# Mutating a minibinder against an Algoriphagus AAA domain protein

The target was an AAA domain-containing protein from Algoriphagus, possibly just one domain of it.

Target sequence: MLLIMVMGLPGSGKSYFASKLSERLKAVHLENDVIRKELHKMGSYTREDKMEVYRELCRRTEKLIKEEKSVVVDATFQLKEYREFIYQLSSRFEVSLSTILVEANESLVKKRLAKPRKRSEANYEVYLKMKGDFDPIRSPYIAITSGESNLESMLRQAMDYINPDQ

Starting binder, 70 residues: DDEEVLRQYRIIFANGRGRFYLRNPYLLWLAFQQFESKDAKRRFAEMLLRAGRNYPQARFAAEQLLRELE

The two are predicted to dock like this:
Amino acid sequence: MLLIMVMGLPGSGKSYFASKLSERLKAVHLENDVIRKELHKMGSYTREDKMEVYRELCRRTEKLIKEEKSVVVDATFQLKEYREFIYQLSSRFEVSLSTILVEANESLVKKRLAKPRKRSEANYEVYLKMKGDFDPIRSPYIAITSGESNLESMLRQAMDYINPDQ
Amino acid sequence: DDEEVLRQYRIIFANGRGRFYLRNPYLLWLAFQQFESKDAKRRFAEMLLRAGRNYPQARFAAEQLLRELE
Repeated sequence: MLLIMVMGLPGSGKSYFASKLSERLKAVHLENDVIRKELHKMGSYTREDKMEVYRELCRRTEKLIKEEKSVVVDATFQLKEYREFIYQLSSRFEVSLSTILVEANESLVKKRLAKPRKRSEANYEVYLKMKGDFDPIRSPYIAITSGESNLESMLRQAMDYINPDQ
Repeated sequence: DDEEVLRQYRIIFANGRGRFYLRNPYLLWLAFQQFESKDAKRRFAEMLLRAGRNYPQARFAAEQLLRELE
């Protein structure tokens, strides 16, 4: 049973990568943005609203751990306090935790976020602000770079790092 | 006492439970945080490089921890 924390800023390709990784691992994919929608918190980004969404993410992750299911937890994890929810679950249940930061170069992010906004409120200016406020990652992790057409390379790096058959 | 904690982890990594720790970077981070001296932290990270040579998560952790001490 595996617990994977996938982090990344808007435009990084994080959620698409996390979805494909969860398929490869036969893990349940939990998306913070999906939970935010279910809690009717879309467009509400106060610290308290974000904390409520992360608490619910944590509760769902805990339930799946108790069911002995592998989980890929997918969120920005911008602040260290958000990451702490997952760290505490790993420690409490003695579950292996792999932390993956999905990055993309700024030109690719800018290109991705410049597209018509049918489904996204994020733009390049929001990305820059979130990047500037992104807490340093103190716990060990791997950074994996998203590019054009490199998903299989990203998944190979993730699988080598996670080493699930170890 | 940093020396006693280092000794205890040397034993853990030498037995069957070592794999559990070497596959859990967060537990290694918590262990790293226990040490008071920079020298003990460095020695713990170097121990990880030896004990975890076949564990990618432990290798990445040890390298990151050593960079933090520079």

The site ran from a target helix (Y87, S91) across strand and loop residues (E94 to S98, R138 to I142) to the C-terminal region (Y161 to Q166). Below, residues numbered up to 70 are the binder's, and higher numbers are the target's. All structures and binding effects here are model predictions, not experimental findings.

Initially, binder helix 2 lay near E94 and Q166, helix 3 against Y87 and the P140 loop, and helix 5 against P140, I142 and Y161. A script chose the mutations, always applying them to the parent, meaning the best design so far.

## Mutant 1

Against the target, the mutant with Q to N at position 57 was predicted to perform worse than the parent. Q57, on helix 5, had hydrogen-bonded to target S98 and rested against Y161. Asparagine holds the same amide one carbon closer to the backbone, so lost reach is plausible, though no reliable complex emerged to confirm it. Q57 stayed.

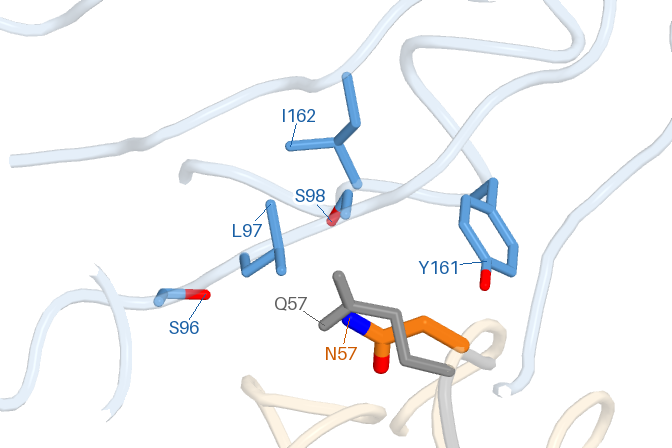
Q to N at position 57, with the old side chain gray, the new one orange, and target residues including S98 and Y161 blue. These views use one predicted model apiece and draw its polar contacts as dashes; the text follows the consensus of the predictions, so the two can differ.

## Mutant 2

Bottom line on Q to Y at position 57: much poorer predicted binding than the parent. The binder could not be placed with confidence. A rigid phenol ring may have been too bulky for the space glutamine occupied between target S98 and Y161. It was discarded.

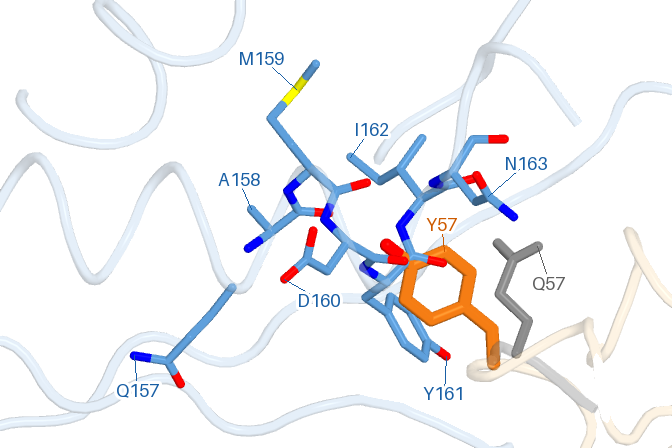
Q to Y at position 57, overlaid on the parent's pose near target D160, Y161 and I162.

## Mutant 3

With E to Q at position 68, the mutant was a stronger predicted binder than the parent. E68, on helix 5, had made no lasting contact, whereas Q68 hydrogen-bonded to the backbone of target R138. An amide can donate a hydrogen bond and a carboxylate cannot, which may explain the gain. Elsewhere, R19 gained a bond to the Q166 backbone and Q64 lost one to the S139 backbone. Q68 was kept.

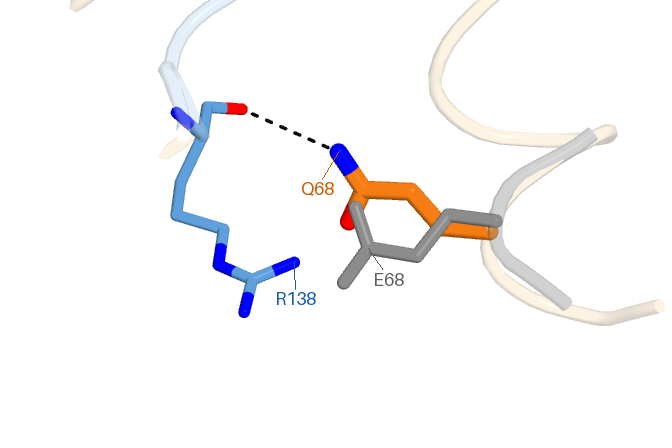
E to Q at position 68, beside target R138.

## Mutant 4

Relative to the parent, L to E at position 27 plus Q to N at position 57 made the modelled interaction weaker. On helix 3, position 27 traded packing against target S91 for a hydrogen bond to it. N57 still touched Y161 but lacked the S98 bond. The new bond may not have repaid the cost of partly burying a charge, though neither mutation can be blamed alone. Both were dropped.

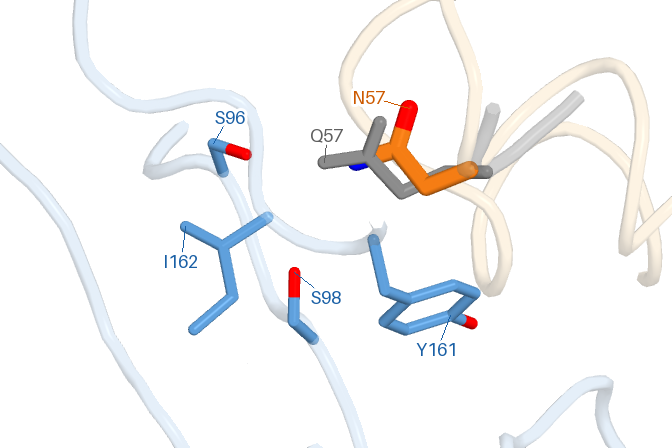
Q to N at position 57, among target S96, S98, Y161 and I162.

## Mutant 5

Computed against the parent, Q to N at position 57 with F to Y at position 60 was strongly negative for binding. F60 had spanned target I142 and Y161, but Y60 met only Y161, and N57 again missed S98. R19 and R23 also lost bonds to the backbone of the target's tail. The added hydroxyl may have suited this nonpolar patch poorly. The parent stood.

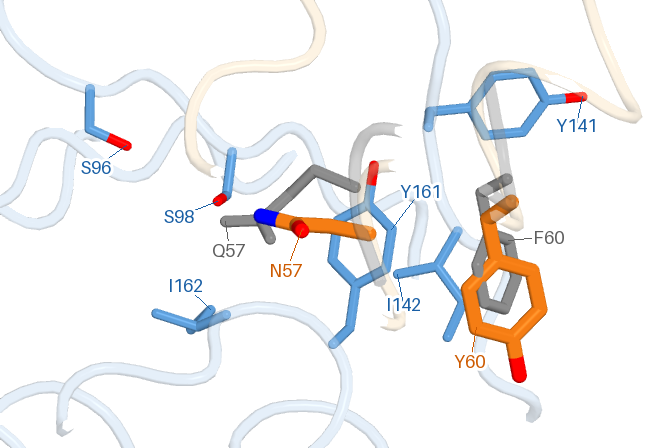
Q to N at position 57 and F to Y at position 60, near target S98, I142 and Y161.

## Mutant 6

The mutant with W to Y at position 29 was predicted to perform better against the target than the parent. Both rings, projecting from helix 3, lay against target R138, S139 and P140, but tyrosine gave up a hydrogen bond to the R138 backbone. The smaller ring may have fitted more comfortably; the contacts alone did not explain the gain. Y29 was carried forward.

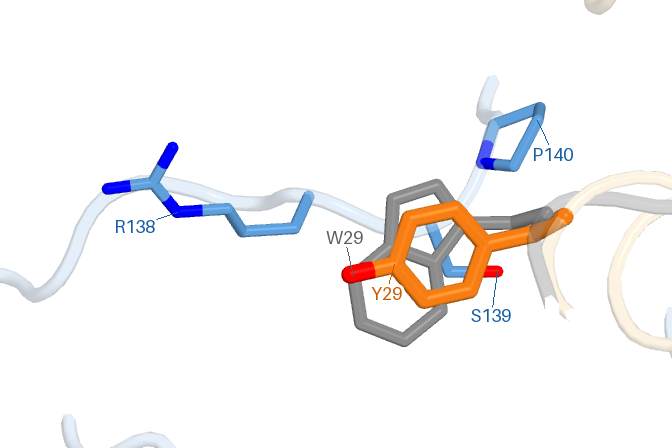
W to Y at position 29, beside target R138, S139 and P140.

## Mutant 7

The verdict on R to E at position 23 was far poorer predicted binding. In the parent, R23 on helix 2 bonded to target S96 through its own backbone, bonded to the N163 backbone and leaned on Q166. The mutant had no dependable pose. Glutamate is shorter, oppositely charged and unable to donate to backbone carbonyls, which probably left it a poor match for the tail. R23 stayed.

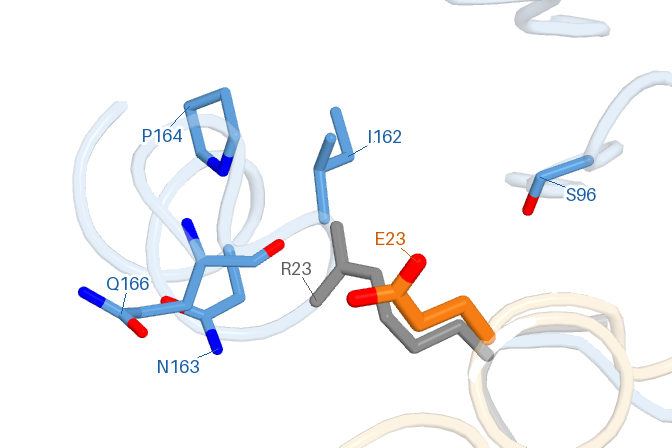
R to E at position 23, near target S96, N163 and Q166.

## Mutant 8

Relative to the parent, Y to W at position 26 plus M to L at position 47 strengthened the predicted interaction. Y26, on helix 3, had rested on target Y87. The larger indole also reached S90, L97 and S139 and hydrogen-bonded to S91. Position 47, on helix 4, made no persistent contact either way, so the broader ring was the likelier contributor. N24 gained contact with S96, while L65 left P140. Both mutations were kept.

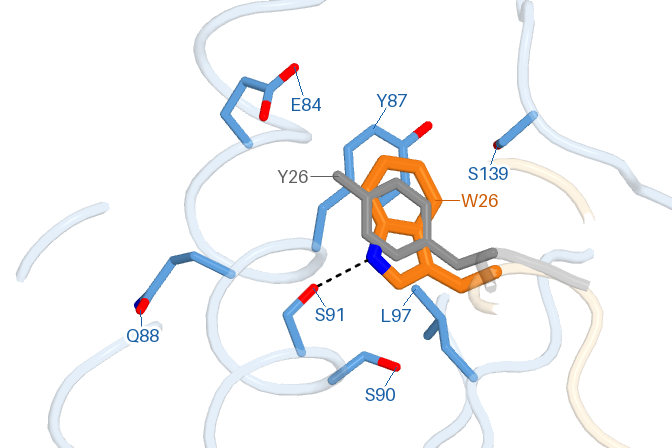
Y to W at position 26, among target Y87, S90, S91, L97 and S139.

## Mutant 9

N to W at position 24 with L to Y at position 30 computed as strongly negative for binding versus the parent. N24, in the loop before helix 3, had sat against target S96, and L30 had only grazed S91. No convincing complex formed. Crowding from the larger side chains is one possible reason, and neither was retained.

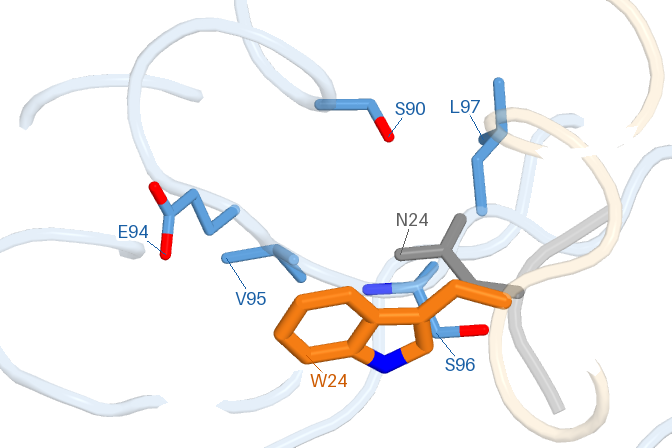
N to W at position 24, near target S90, V95, S96 and L97.

## Mutant 10

Against the target, A to E at position 51 plus Q to I at position 57 was predicted to outperform the parent. I57 kept the Y161 contact without the S98 bond, so that bond was evidently dispensable here. A branched hydrocarbon may suit the target's ring better than either amide. Position 51, on helix 4, had no stable contact before or after, though an indirect contribution remains possible.

R23 also rearranged, leaving Q166 and bonding to S96 and the backbones of L97 and I162, while N24 lost its S96 contact. This became the parent.

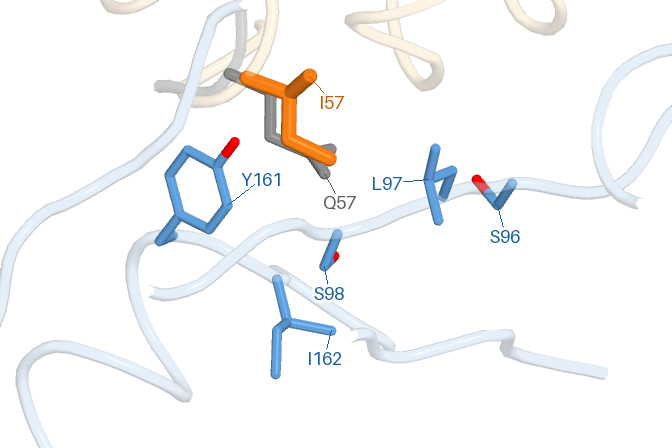
Q to I at position 57, near target S98, Y161 and I162.

## Mutant 11

Bottom line on W to D at position 26 with Y to S at position 55: much poorer predicted binding than the parent. W26 had covered target Y87 and S139, and loop residue Y55 had lain against Q166. Small polar replacements probably removed too much packing surface, although the pose was too uncertain to inspect. Both were rejected.

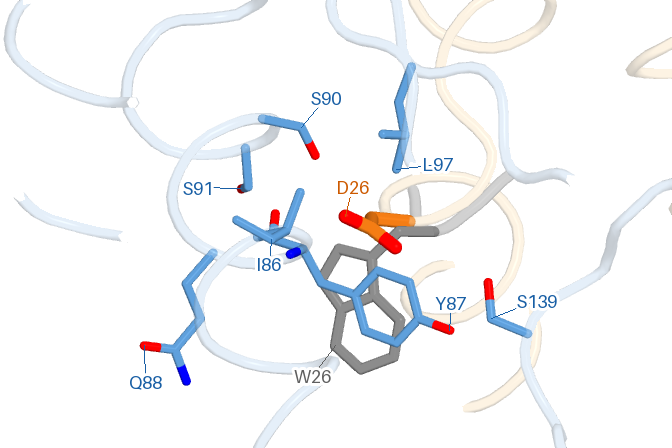
W to D at position 26, overlaid on the parent's pose near target Y87, S91 and S139.

## Mutant 12

With W to Y at position 26, the mutant was a far weaker predicted binder than the parent. Tyrosine kept target Y87 and added a hydrogen bond to Q88, but lost S139. This reversion isolated position 26, suggesting that an indole bridging the target's helix and loop was worth more than the new bond. W26 stayed.

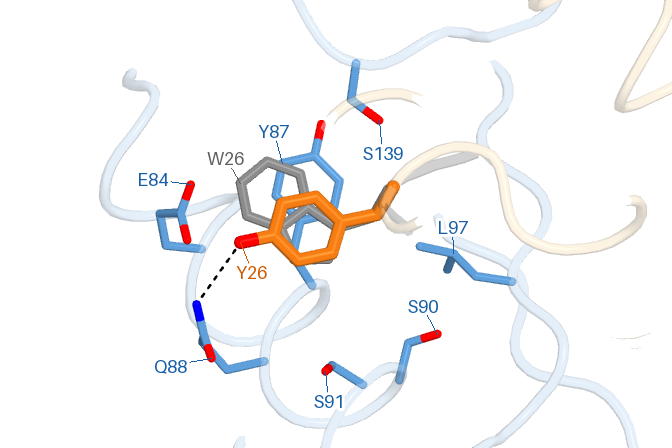
W to Y at position 26, near target Y87, Q88 and S139.

## Mutant 13

Relative to the parent, N to W at position 24 plus P to I at position 25 greatly weakened the modelled interaction. N24 had bonded to target S90 and the V95 backbone while touching L97, and P25 had nestled against L97 and P140. With no trustworthy pose, one can only infer that added bulk or lost proline rigidity disturbed the entry to helix 3. Neither was kept.

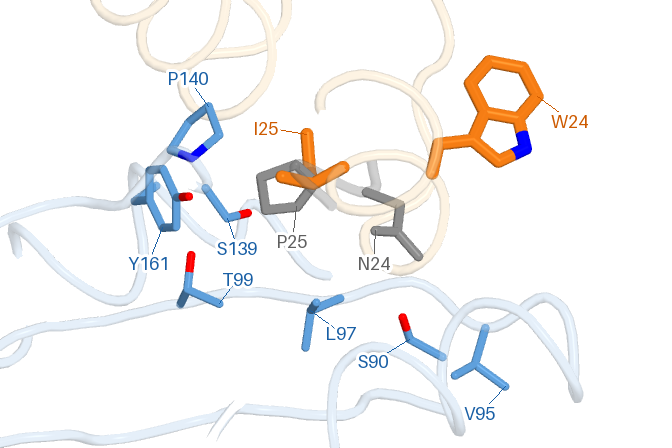
N to W at position 24 and P to I at position 25, overlaid on the parent's pose near target S90, L97 and P140.

## Mutant 14

Computed against the parent, R to K at position 19 with P to G at position 25 was negative for binding. Lysine lost arginine's bond to the target Q166 backbone, and glycine merely brushed L97 and P140. R23 lost its bonds to S96, L97 and I162, although it, N24 and W26 gained other contacts. Shorter reach and a looser helix start could both have contributed. The parent stood.

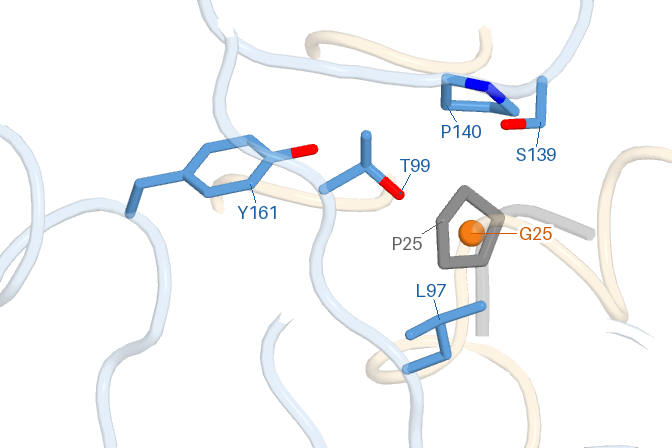
P to G at position 25, near target L97 and P140.

## Mutant 15

The mutant with N to G at position 15 and F to L at position 20 was predicted to perform better than the parent. Loop position 15 never engaged the target steadily, and L20, on helix 2, sat against E94 as F20 had. Glycine may have eased the turn, but the contacts offered no explanation. Both were carried forward.

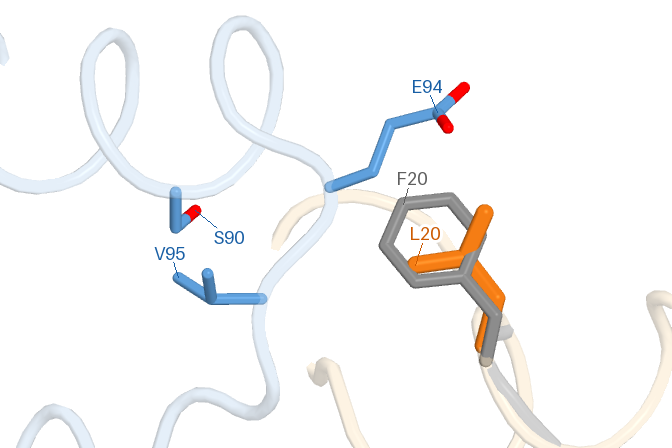
F to L at position 20, near target S90, E94 and V95.

## Mutant 16

For I to V at position 57 plus Q to F at position 64, the upshot was much poorer predicted binding than the parent. V57 still touched target Y161. F64, on helix 5, spread along R138 to Y141 but could not make glutamine's bond to the Y141 backbone. R23 lost Q166, N24 lost L97 and Y29 lost P140, so the ring may have displaced the binder, though valine's share is unknown. Both were dropped.

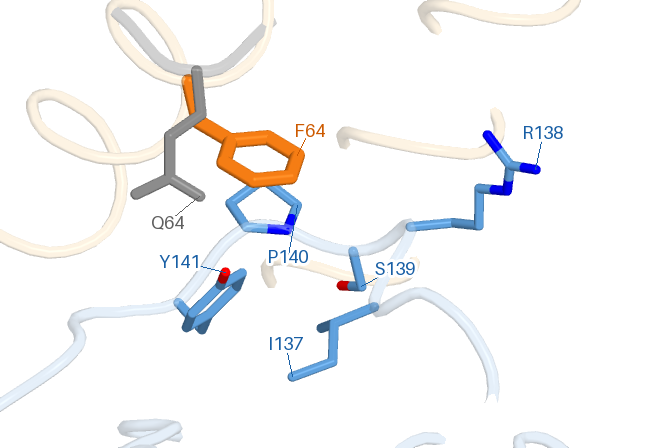
Q to F at position 64, beside target R138, S139, P140 and Y141.

## Mutant 17

A to M at position 61 with Q to Y at position 68 gave a far weaker predicted binder than the parent. Small A61 had fitted against target P140, and Q68 had bonded to the R138 backbone. The mutant's placement was unreliable, but overfilling this face of helix 5 seems plausible. Neither was retained.

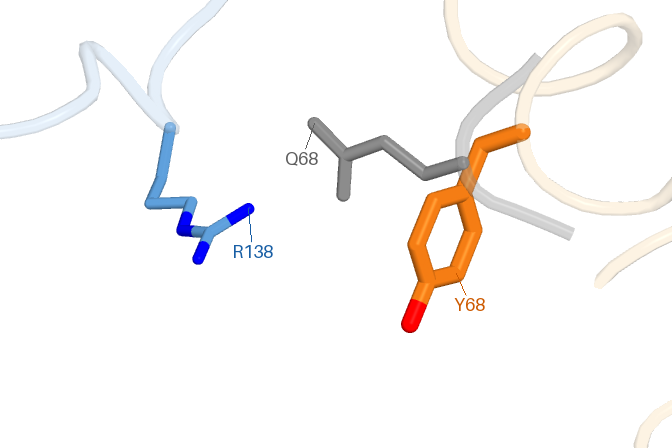
Q to Y at position 68, overlaid on the parent's pose beside target R138.

## Mutant 18

Relative to the parent, N to T at position 24 weakened the predicted interaction. Threonine still touched target L97 but exchanged bonds to S90 and the V95 backbone for one to the L97 backbone. L20 and W26 gained contacts, while R23 lost bonds to S96, L97 and Q166. Asparagine may therefore have helped position its neighbour, and it stayed.

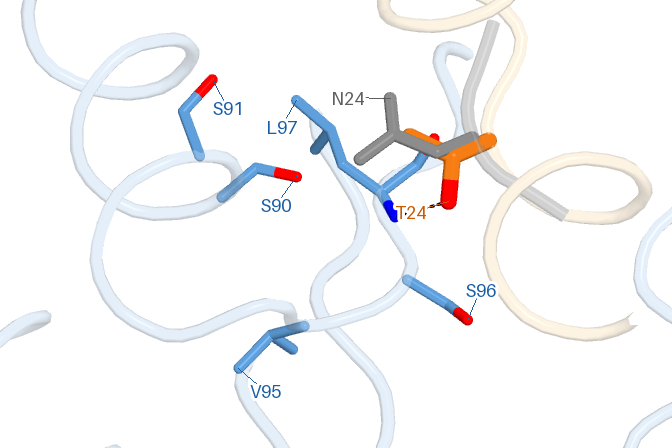
N to T at position 24, near target S90, V95 and L97.

## Mutant 19

Computed against the parent, N to R at position 24 with F to Y at position 60 was strongly negative for binding. No credible pose emerged. Arginine may have been too long for asparagine's niche by target S90 and V95, and tyrosine too polar for the patch at I142 and Y161. Both were discarded.

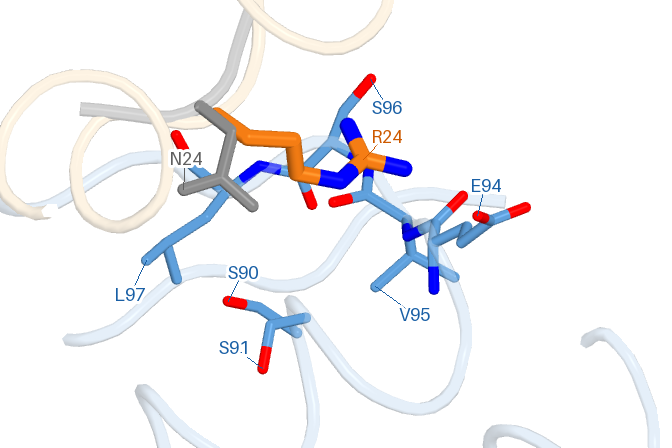
N to R at position 24, overlaid on the parent's pose near target S90, V95 and L97.

## What the target wants

Mutant 15 was the best overall, predicted to bind far better than the start. It carried G15, L20, W26, Y29, L47, E51, I57 and Q68.

Final sequence: DDEEVLRQYRIIFAGGRGRLYLRNPWLLYLAFQQFESKDAKRRFAELLLREGRNYPIARFAAEQLLRQLE

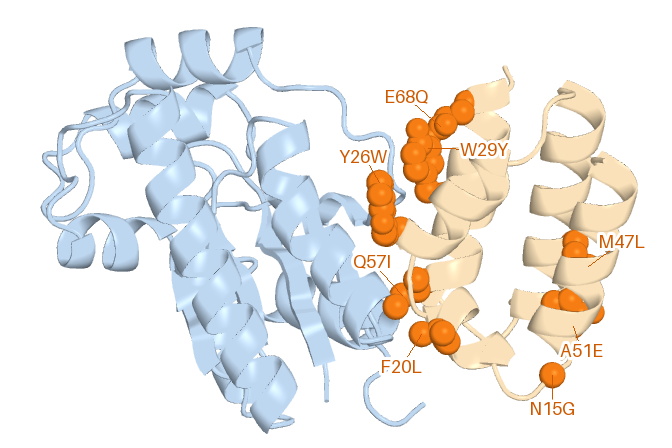
The final complex, with the target pale blue, the binder pale orange and side chains that differ from the start as orange spheres.

The predictions favored a largely nonpolar center: tryptophan at 26 spanning target Y87 and S139, tyrosine at 29 along the P140 loop, compact P25 and A61 against P140, and hydrophobic I57 and F60 on Y161. Around it they favored hydrogen bonds to the target's backbone, from arginines at 19 and 23 and amides at 24, 64 and 68. Binder R17 also formed a salt bridge with E94.

Single mutations supported R23, N24, W26, Y29 and Q68, while the other tested preferences rested on pairs. The predictions argued against reversing the charge at 23, shrinking 26, replacing N24, or putting asparagine or tyrosine at 57. More tentatively, they disfavored losing P25, adding a hydroxyl at 60 and adding bulk at 61 or 64.